User: A glutamate in a loop of my target, an addiction module antitoxin from Cyanobacteriota, sits where helices of a 90-residue minibinder come together against it. How does the binder engage this site?

The target sequence is: MQNDSFLIKIDLTPEYQRNLKSLAKKYRKIRSDTQSFITELQKVHLLGDRLTGFDEDVYIYKARVKNSNIQKGKSAGYRVIYLLESETSILLLTIYSKSEQEDITDHDINSILDEFYKDE

The starting binder is: NEEELKKLDKEVAEEMYNAVYEYAKENGIDTSVMEKWRGMSLSKLFIQVLILIHEYAVELGLEEELSESAEEIRDKLRSIYMEYKRRRAQ

Predicted complex (target, then binder):
């Protein structure tokens, strides 16, 4: 059996990892909630809406991920910002809970990218 | 060698292009945008086809891929690229 369900490699920024860890203290099911989303991305299934504040060849998306720890639906769930870095690579930039934080700005996203790539 | 890899890349790009062109024709998607893809590298082409399929699904309100044909074309593109990866690694 060929394992073709993992075509795209998923990497995580330090910002994503910190926010995931922080959210996990409050939302015990966050890792299972986000795993389903990650599995779909690995199958080359883009999700969410493309953010328009970036250059034409920069593909950044905002996806809504249900938070199974609360009963307020998708509008109160998590937001995952990700970059389609190449045809085989996705970088998860950040995750936050819409119920606890206003939407992230383009400036914040650029800061995450600058920090991630500055040592390369 | 480099010439063999270029031939492989061109073969795979043509295969992806034809598959997406057939998908677009079957679904009434305007194929004129695909003329801009001629001469693109395989990497850029693959990104463009993924985006086209996703944006079409979003336009139809099928954001979560509810169409069987959208799932079929994604599976076909995945198979083409996985086979390319195997052949390139030889």
């Amino acid at each position: 059996m060929q394992n073709d369900s993992f075509l795209i490699k998923i990497d995580l920024t330090p910002e994503y990892q910190r926010n995931l860890k922080s959210l996990a203290k409050k939302y015990r099911k966050i890792r299972s909630d986000t795993q389903s989303f990650i599995t779909e991305l690995q199958k080359v299934h883009l999700l969410g809406d493309r953010l328009t504040g970036f250059d034409e060849d920069v593909y950044i998306y905002k996806a809504r991920v249900k938070n199974s720890n609360i009963q307020k639906g998708k509008s109160a769930g998590y937001r995952v910002i990700y970059l389609l870095e190449s045809e085989t690579s996705i970088l998860l930039l950040t995750i936050y809970s819409k119920s606890e934080q206003e939407d992230i700005t383009d400036h914040d996203i650029n800061s995450i990218l600058d920090e991630f790539y500055k040592d390369e | 060698n480099e010439e063999e890899l270029k031939k492989l890349d061109k073969e795979v790009a043509e295969e992806m292009y034809n598959a997406v062109y057939e998908y677009a024709k079957e679904n009434g998607i305007d194929t004129s945008v695909m003329e801009k893809w001629r001469g693109m590298s395989l990497s850029k082409l693959f990104i463009q086809v993924l985006i086209l399929i996703h944006e079409y699904a979003v336009e139809l309100g099928l954001e979560e891929e509810l169409s069987e044909s959208a799932e079929e074309i994604r599976d076909k593109l995945r198979s083409i690229y996985m086979e390319y990866k195997r052949r390139r690694a030889q």

Advisor: That glutamate is target Glu87, which hydrogen-bonds with binder Ser43 and Tyr81. Along the binder's third helix, Ile47, Gln48 and Ile51 meet target Tyr59, Leu50 rests on target Val44, and His54 bonds to the backbone of target Leu46 and Gly48. The fourth helix covers target Leu7, Lys43 and His45. All structures and binding changes here come from computational prediction, with nothing measured in a lab.

User: Call the best binder so far the baseline. What's the effect of valine in place of its Ile51 on binding?

Advisor: Positive, by prediction. Both side chains lie against Tyr59, on a target strand. Valine keeps the branched, nonpolar character with one carbon fewer, so it may fit more comfortably beside the ring. This variant becomes the baseline.

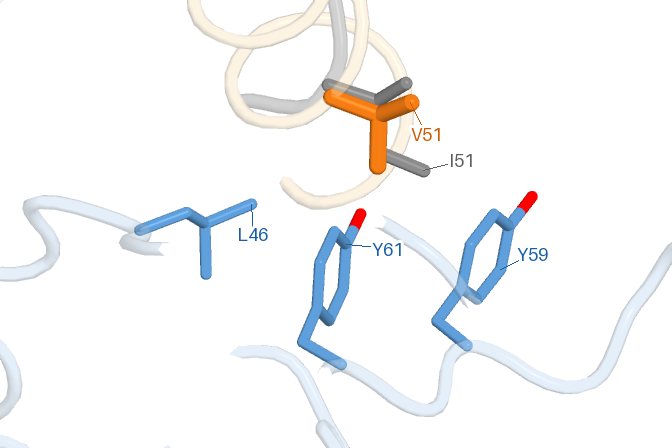
Valine (orange) in place of binder Ile51 (gray), with target Leu46, Tyr59 and Tyr61 in blue. Each close-up shows one of several predicted models, with close polar atoms joined by dashes; a bond that most other predictions lack is treated as absent in the text.

User: What does leucine in place of binder Arg74 do to affinity?

Advisor: It raises predicted affinity. This fourth-helix position touches target His45 either way, and binder Arg78 now also reaches target Val44. A compact nonpolar side chain plausibly covers the histidine ring with less flexibility to give up than arginine. The leucine is kept.

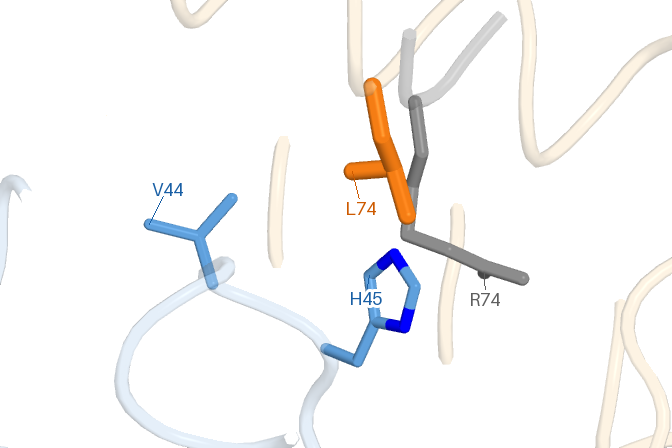
Leucine in place of binder Arg74, with target Val44 and His45.

User: Would swapping the baseline for a variant with asparagine in place of His54 improve our hit?

Advisor: Yes, a predicted improvement. Asparagine preserves the hydrogen bonds to the backbone of target Leu46 and Gly48, while giving up contact with target Leu47. Binder Leu50 now meets target Leu46, and binder Glu63 forms a backbone hydrogen bond with target Gly48, though the fourth helix loses some packing. The smaller side chain may let this target loop settle closer. Asn54 carries forward.

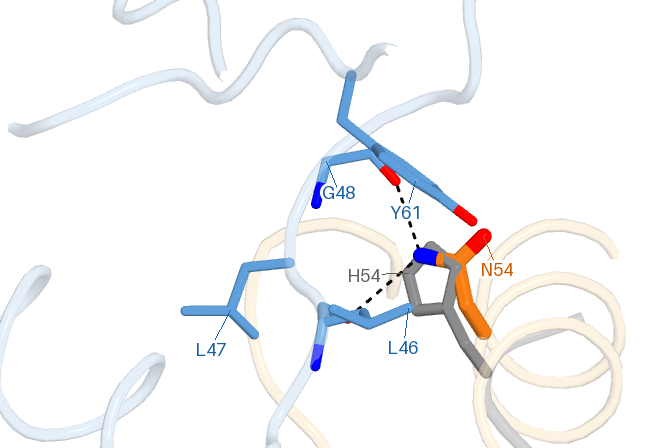
Asparagine in place of binder His54, with target Leu46, Leu47, Gly48 and Tyr61.

User: What's the effect of lysine in place of binder Val58?

Advisor: Strongly negative in the prediction. Valine, on the third helix, only grazes target Gly48 and Asp49. Lysine bonds to the backbone of target Leu46 and Gly48, while binder Asn54 trades its bond to target Gly48 for one to target Val44. The lysine seems to compete for backbone that the asparagine already serves. Val58 stays.

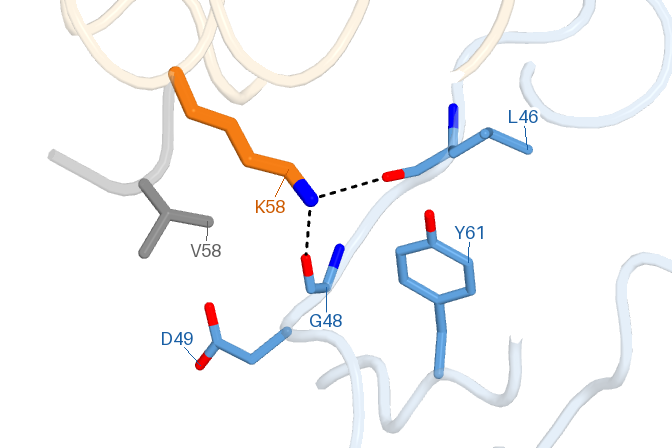
Lysine in place of binder Val58, with target Leu46, Gly48, Asp49 and Tyr61.

User: What does leucine in place of binder Glu63 do to affinity?

Advisor: It sharply reduces modelled affinity. The glutamate, in a binder loop, pairs backbone to backbone with target Gly48, despite the like charge of target Asp49 nearby. Leucine loses that bond and merely brushes target Leu47. Since leucine has the same backbone groups, the side chain probably influences how the loop sits. The baseline is unchanged.

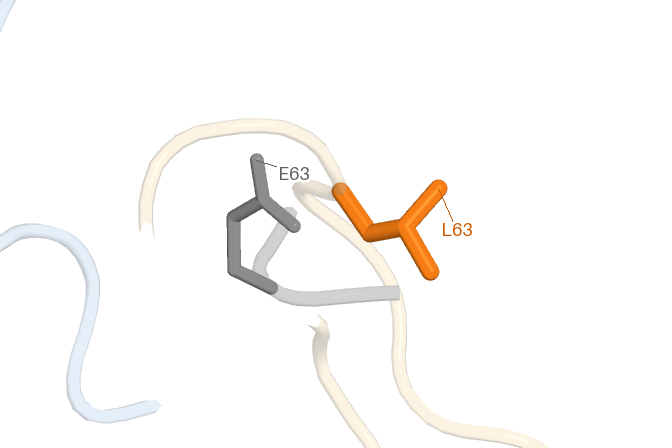
Leucine in place of binder Glu63, with the old binder laid onto the new pose.

User: Would leucine in place of binder Ile47 improve our hit?

Advisor: No, a predicted setback. Isoleucine lies across target Tyr59, Ser86 and Glu87, and leucine exchanges the Ser86 contact for target Leu84. The two are the same size, which suggests that the position of the branch matters here. Ile47 stays.

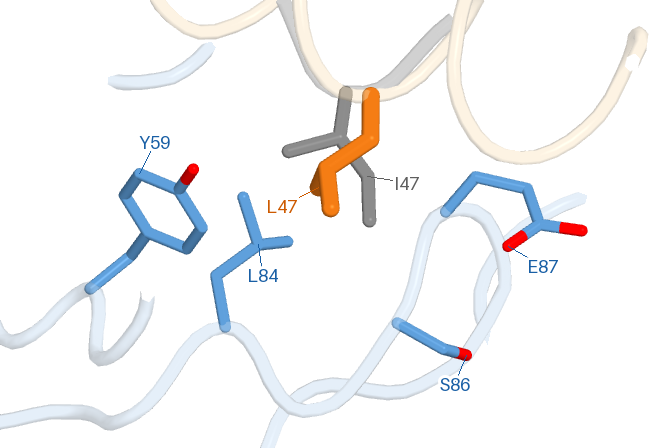
Leucine in place of binder Ile47, with target Tyr59, Leu84, Ser86 and Glu87.

User: What's the effect of arginine in place of both Val51 and Glu64 in the binder?

Advisor: Predicted to be very negative. In the baseline, Val51 touches target Tyr59, while Glu64 forms a salt bridge with target Arg64 and contacts target Lys74. The variant cannot be placed reliably on the target, so its contacts are unknown. Crowding at the tyrosine and repulsion between positive charges are both plausible, but neither mutation can be singled out. Both are dropped.

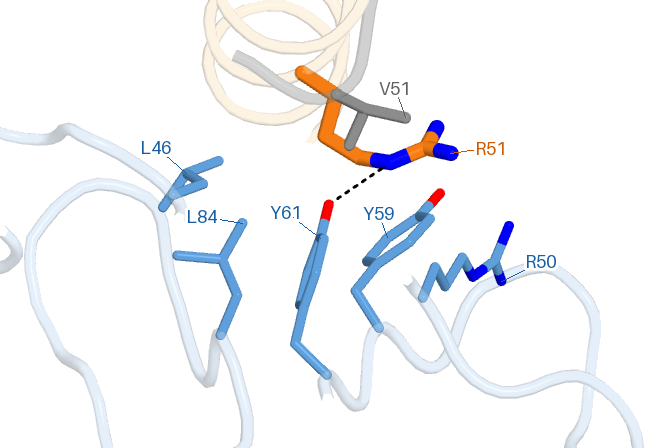
Arginine in place of binder Val51, with target Leu46, Arg50, Tyr59, Tyr61 and Leu84.

User: What does glutamine in place of binder Arg78 do to affinity?

Advisor: It reduces computed affinity. Arginine reaches from the fourth helix to target Lys43 and hydrogen-bonds to its backbone. Glutamine rests on target Leu7 instead, perhaps because it is too short to make that bond. The baseline keeps arginine.

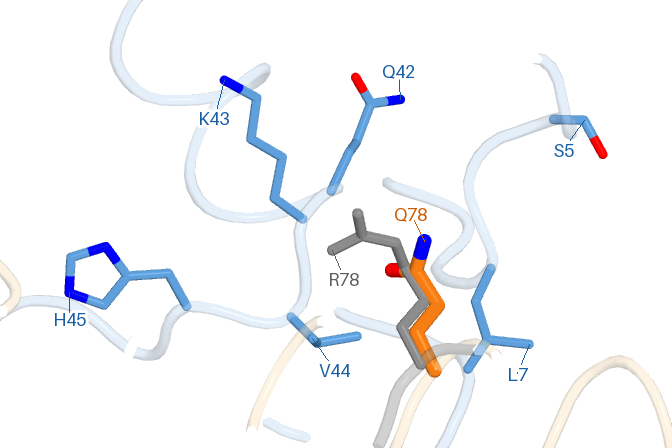
Glutamine in place of binder Arg78, with target residues including Ser5, Leu7, Lys43 and Val44.

User: Would a variant with isoleucine in place of Leu50 improve on the baseline?

Advisor: No, a large setback is predicted. Either residue touches target Val44 and Leu46, but with isoleucine the binder shifts, and its Asn54 and Glu63 both lose their bonds to target Gly48. Branching next to the backbone may change how the helix seats, with effects well beyond the mutation. Leu50 stays.

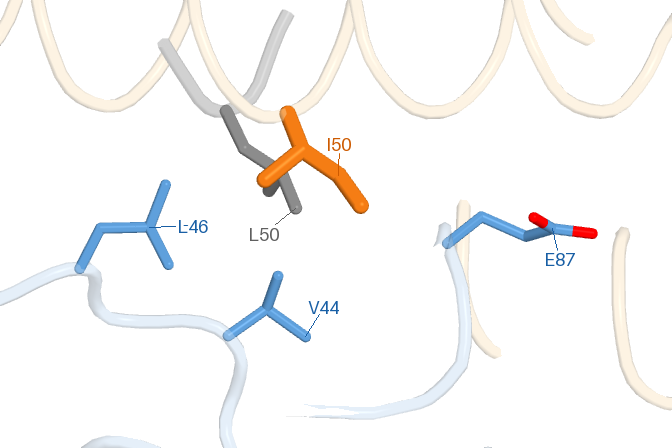
Isoleucine in place of binder Leu50, with target Val44, Leu46 and Glu87.

User: What's the effect of arginine in place of binder Tyr81?

Advisor: Strongly negative, as modelled. Tyrosine lies against target Leu7 and hydrogen-bonds to target Glu87. Arginine makes a salt bridge with that glutamate and touches target Thr88, but leaves Leu7, as does binder Phe46. The charge pair apparently cannot replace a ring that serves both a nonpolar and a polar neighbour. Tyr81 is retained.

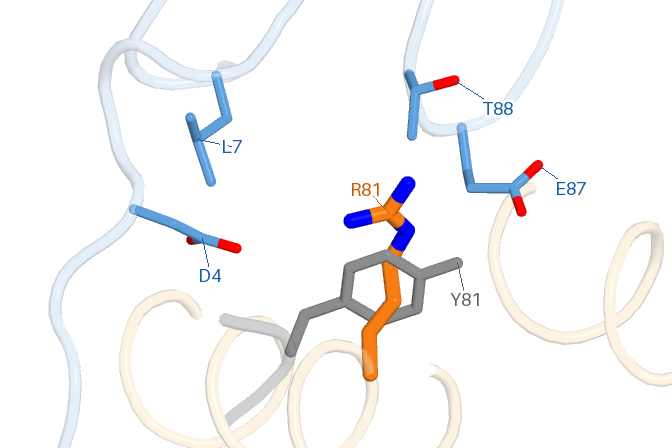
Arginine in place of binder Tyr81, with target Asp4, Leu7, Glu87 and Thr88.

User: What do tyrosine in place of Val58 and isoleucine in place of Met82 together do to the binder's affinity?

Advisor: They greatly reduce predicted affinity. The tyrosine hardly reaches target Asp49, so its bulk adds little contact. Methionine lies on target Ser5 and Leu7, whereas isoleucine meets target Phe6, as binder Arg78 and Tyr81 now do too. Binder Asn54 also loses its bond to target Gly48. Either mutation could be responsible, and neither is kept.

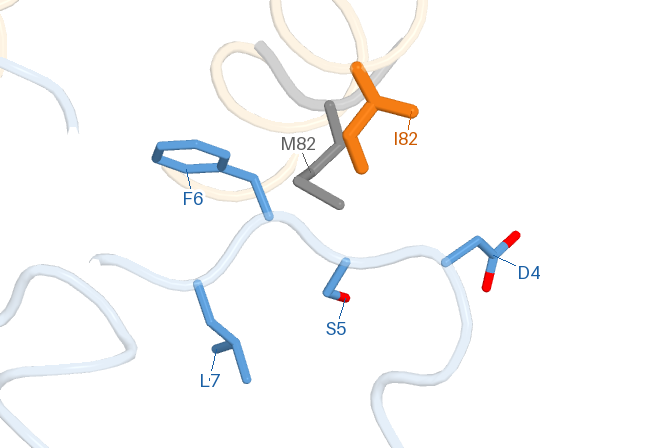
Isoleucine in place of binder Met82, with target Asp4, Ser5, Phe6 and Leu7.

User: Would valine in place of binder Ile47 improve our hit?

Advisor: No, a major setback in the prediction. Valine still touches target Tyr59, Ser86 and Glu87, but the pose moves, parting binder Phe46 from target Leu7 and binder Leu50 from target Leu46. Taken with the leucine variant, this suggests that the position needs both isoleucine's size and its shape. The baseline stands.

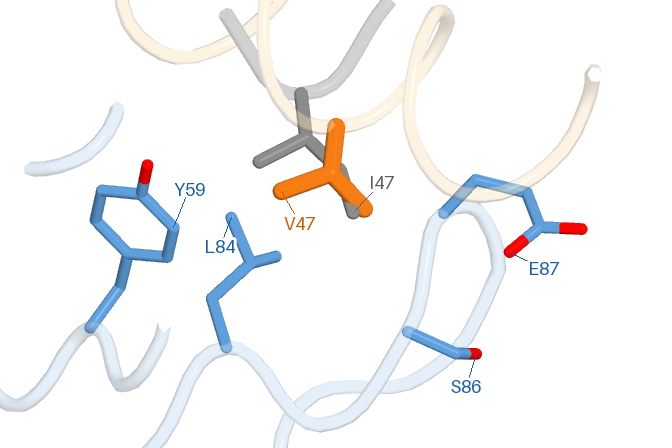
Valine in place of binder Ile47, with target Tyr59, Leu84, Ser86 and Glu87.

User: What's the effect of glutamate in place of Ser43 plus aspartate in place of Glu64 in the binder?

Advisor: Positive, as computed. Binder Glu43 gives up serine's hydrogen bond to target Glu87 and lies against it, like charge beside like charge. Binder Asp64 keeps contact with target Arg64 and Lys74, though without the salt bridge in this structure. These contacts don't explain the gain, and neither mutation can take the credit alone. Both enter the baseline.

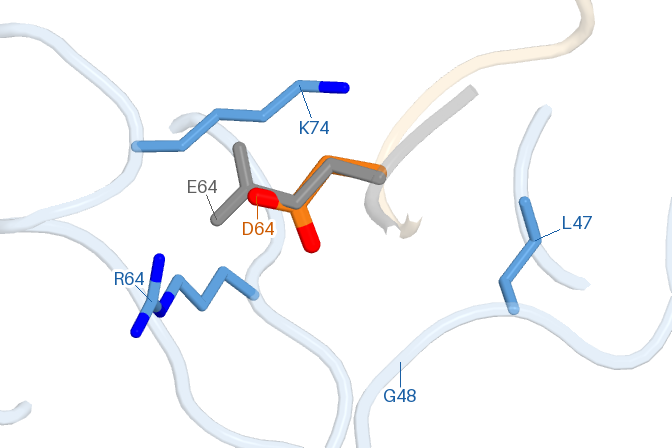
Aspartate in place of binder Glu64, with target Leu47, Gly48, Arg64 and Lys74.

User: What does putting histidine back in place of binder Asn54 do to affinity?

Advisor: It lowers predicted affinity. Histidine makes the same backbone bonds and adds packing against target Leu46, Leu47 and Tyr61, yet binder Ile47, Leu50 and Leu74 lose touch with target Leu84, Leu46 and Val44 respectively. As the earlier comparison also suggests, the ring may gain its contacts at its neighbours' expense. Asn54 stays.

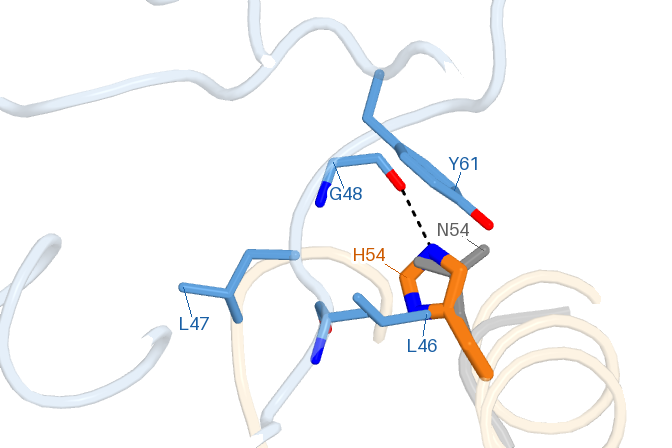
Histidine in place of binder Asn54, with target Leu46, Leu47, Gly48 and Tyr61.

User: Would swapping to a variant with lysine in place of Arg78 improve our hit?

Advisor: No, a modelled setback. In this baseline, arginine bonds to the backbone of target Ser5 and touches target Leu7 and Lys43. Lysine bonds to the backbone of target Lys43 and lies against target Phe6 and Val44. With glutamine also falling short, arginine's reach and broad guanidinium group seem to matter beyond charge alone. Arg78 remains.

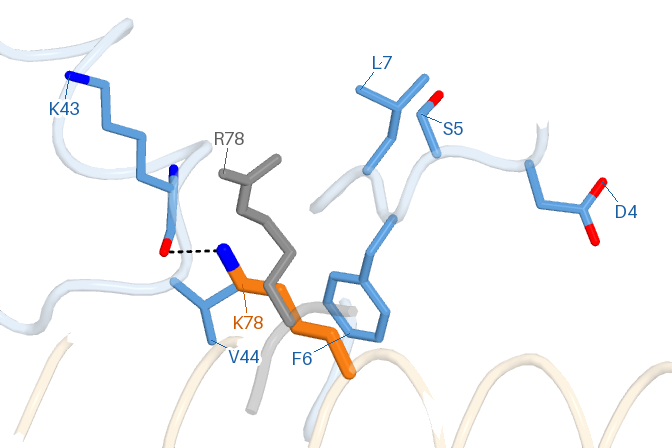
Lysine in place of binder Arg78, with target residues including Ser5, Phe6, Leu7, Lys43 and Val44.

User: What's the effect of lysine in place of binder Glu43?

Advisor: Very negative, by prediction. Lysine removes the like-charge pairing with target Glu87 and still touches it, but forms no salt bridge. Farther along the helix, binder Leu50 loses target Leu46 and binder Asn54 loses its bond to target Gly48. Simple charge matching would point the other way, and the local contacts offer no explanation. Glu43 stays.

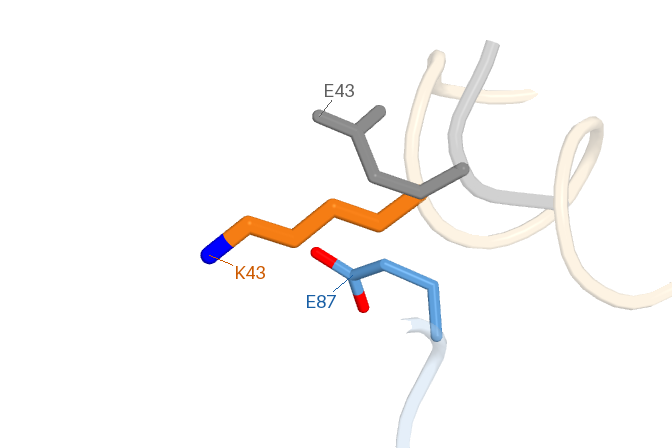
Lysine in place of binder Glu43, with target Glu87.

User: And what does tyrosine in place of that same Glu43 do to affinity?

Advisor: It reduces expected affinity, though less than lysine does. Tyrosine also rests on target Glu87, and the other contacts hold. Why glutamate fares better than either remains unclear, but the baseline keeps it.

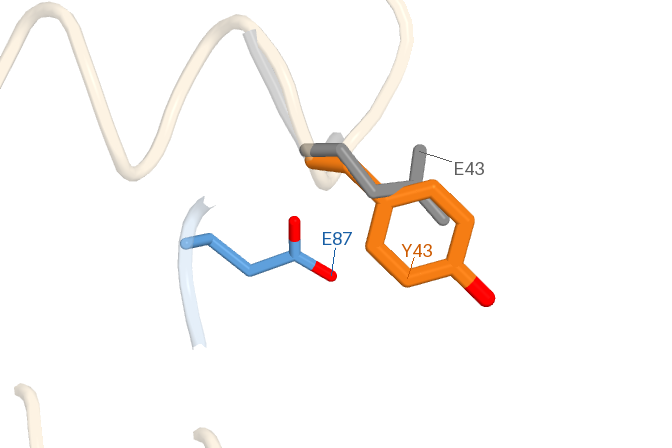
Tyrosine in place of binder Glu43, with target Glu87.

User: Would tyrosine in place of binder Glu63 improve our hit?

Advisor: No, a large predicted setback. The backbone bond to target Gly48 disappears, tyrosine finds no lasting partner, and the binder shifts, losing packing at its Phe46, Ile47 and Leu50. As with leucine here, a more hydrophobic side chain may disfavor the loop arrangement that allows the bond. Glu63 is retained.

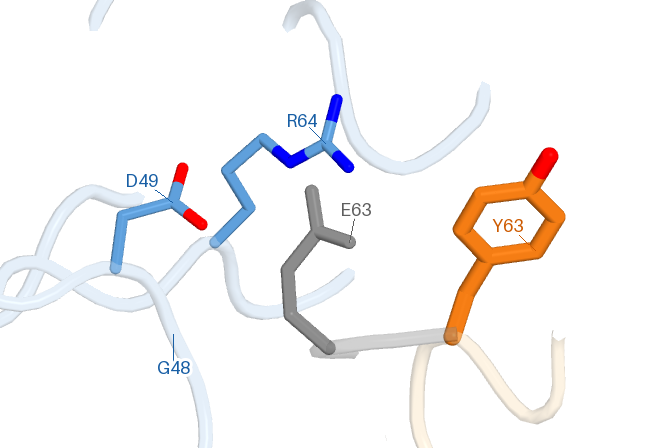
Tyrosine in place of binder Glu63, with target Gly48, Asp49 and Arg64.

User: What's the effect of serine in place of binder Val49?

Advisor: Positive in the prediction. Neither residue at this third-helix position keeps contact with the target. Elsewhere, binder Leu66 gains target Leu47 and binder Glu71 gains target His45, while binder Ile47 and Leu74 lose some packing. Any benefit is presumably indirect, perhaps through how the binder's helices settle together. Ser49 joins the baseline.

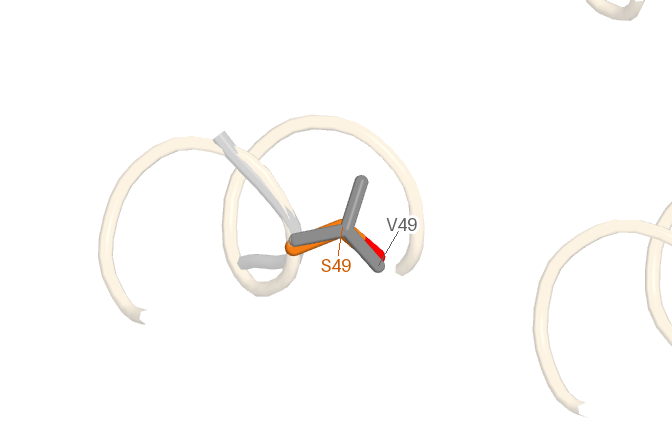
Serine in place of binder Val49.

User: Which variant ranks highest overall?

Advisor: That latest one, which carries Glu43, Ser49, Val51, Asn54, Asp64 and Leu74. Its predicted binding is far better than the starting binder's, and its interface is modelled with confidence.

Its sequence is: NEEELKKLDKEVAEEMYNAVYEYAKENGIDTSVMEKWRGMSLEKLFIQSLVLINEYAVELGLEDELSESAEEILDKLRSIYMEYKRRRAQ

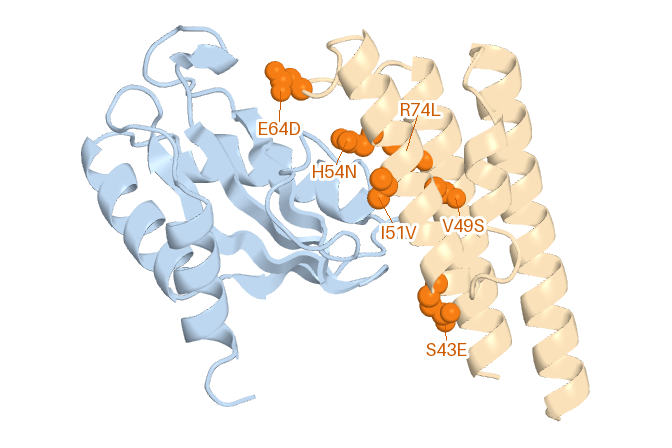
The whole final complex, with the target pale blue, the binder pale orange and side chains that differ from the start as orange spheres.

User: So what does this target want from a binder?

Advisor: The predictions favor closely fitted nonpolar side chains on the binder's third helix: isoleucine at 47 and valine at 51 against target Tyr59, and leucine at 50 against target Val44 and Leu46. Even the conservative mutations tried at 47 and 50 are costly.

They also favor hydrogen bonds to the target backbone at Leu46 and Gly48, supplied by a compact asparagine at binder position 54 and the backbone of binder Glu63. Loss of a bond to target Gly48 recurs among the poorest variants. On the fourth helix, the preferences are leucine at 74 against target His45, arginine at 78 reaching the backbone of target Ser5 and Lys43, and tyrosine at 81 spanning target Leu7 and Glu87.

Glutamate outranks lysine and tyrosine at binder position 43 despite its acidic neighbour, and serine outranks valine at 49 without steady target contact. Aspartate at 64, beside target Arg64 and Lys74, is supported only as part of a pair. The predictions argue against lysine at binder position 58, bulky hydrophobic residues at 63, and adding positive charge at 43 or 81 simply because target Glu87 is close.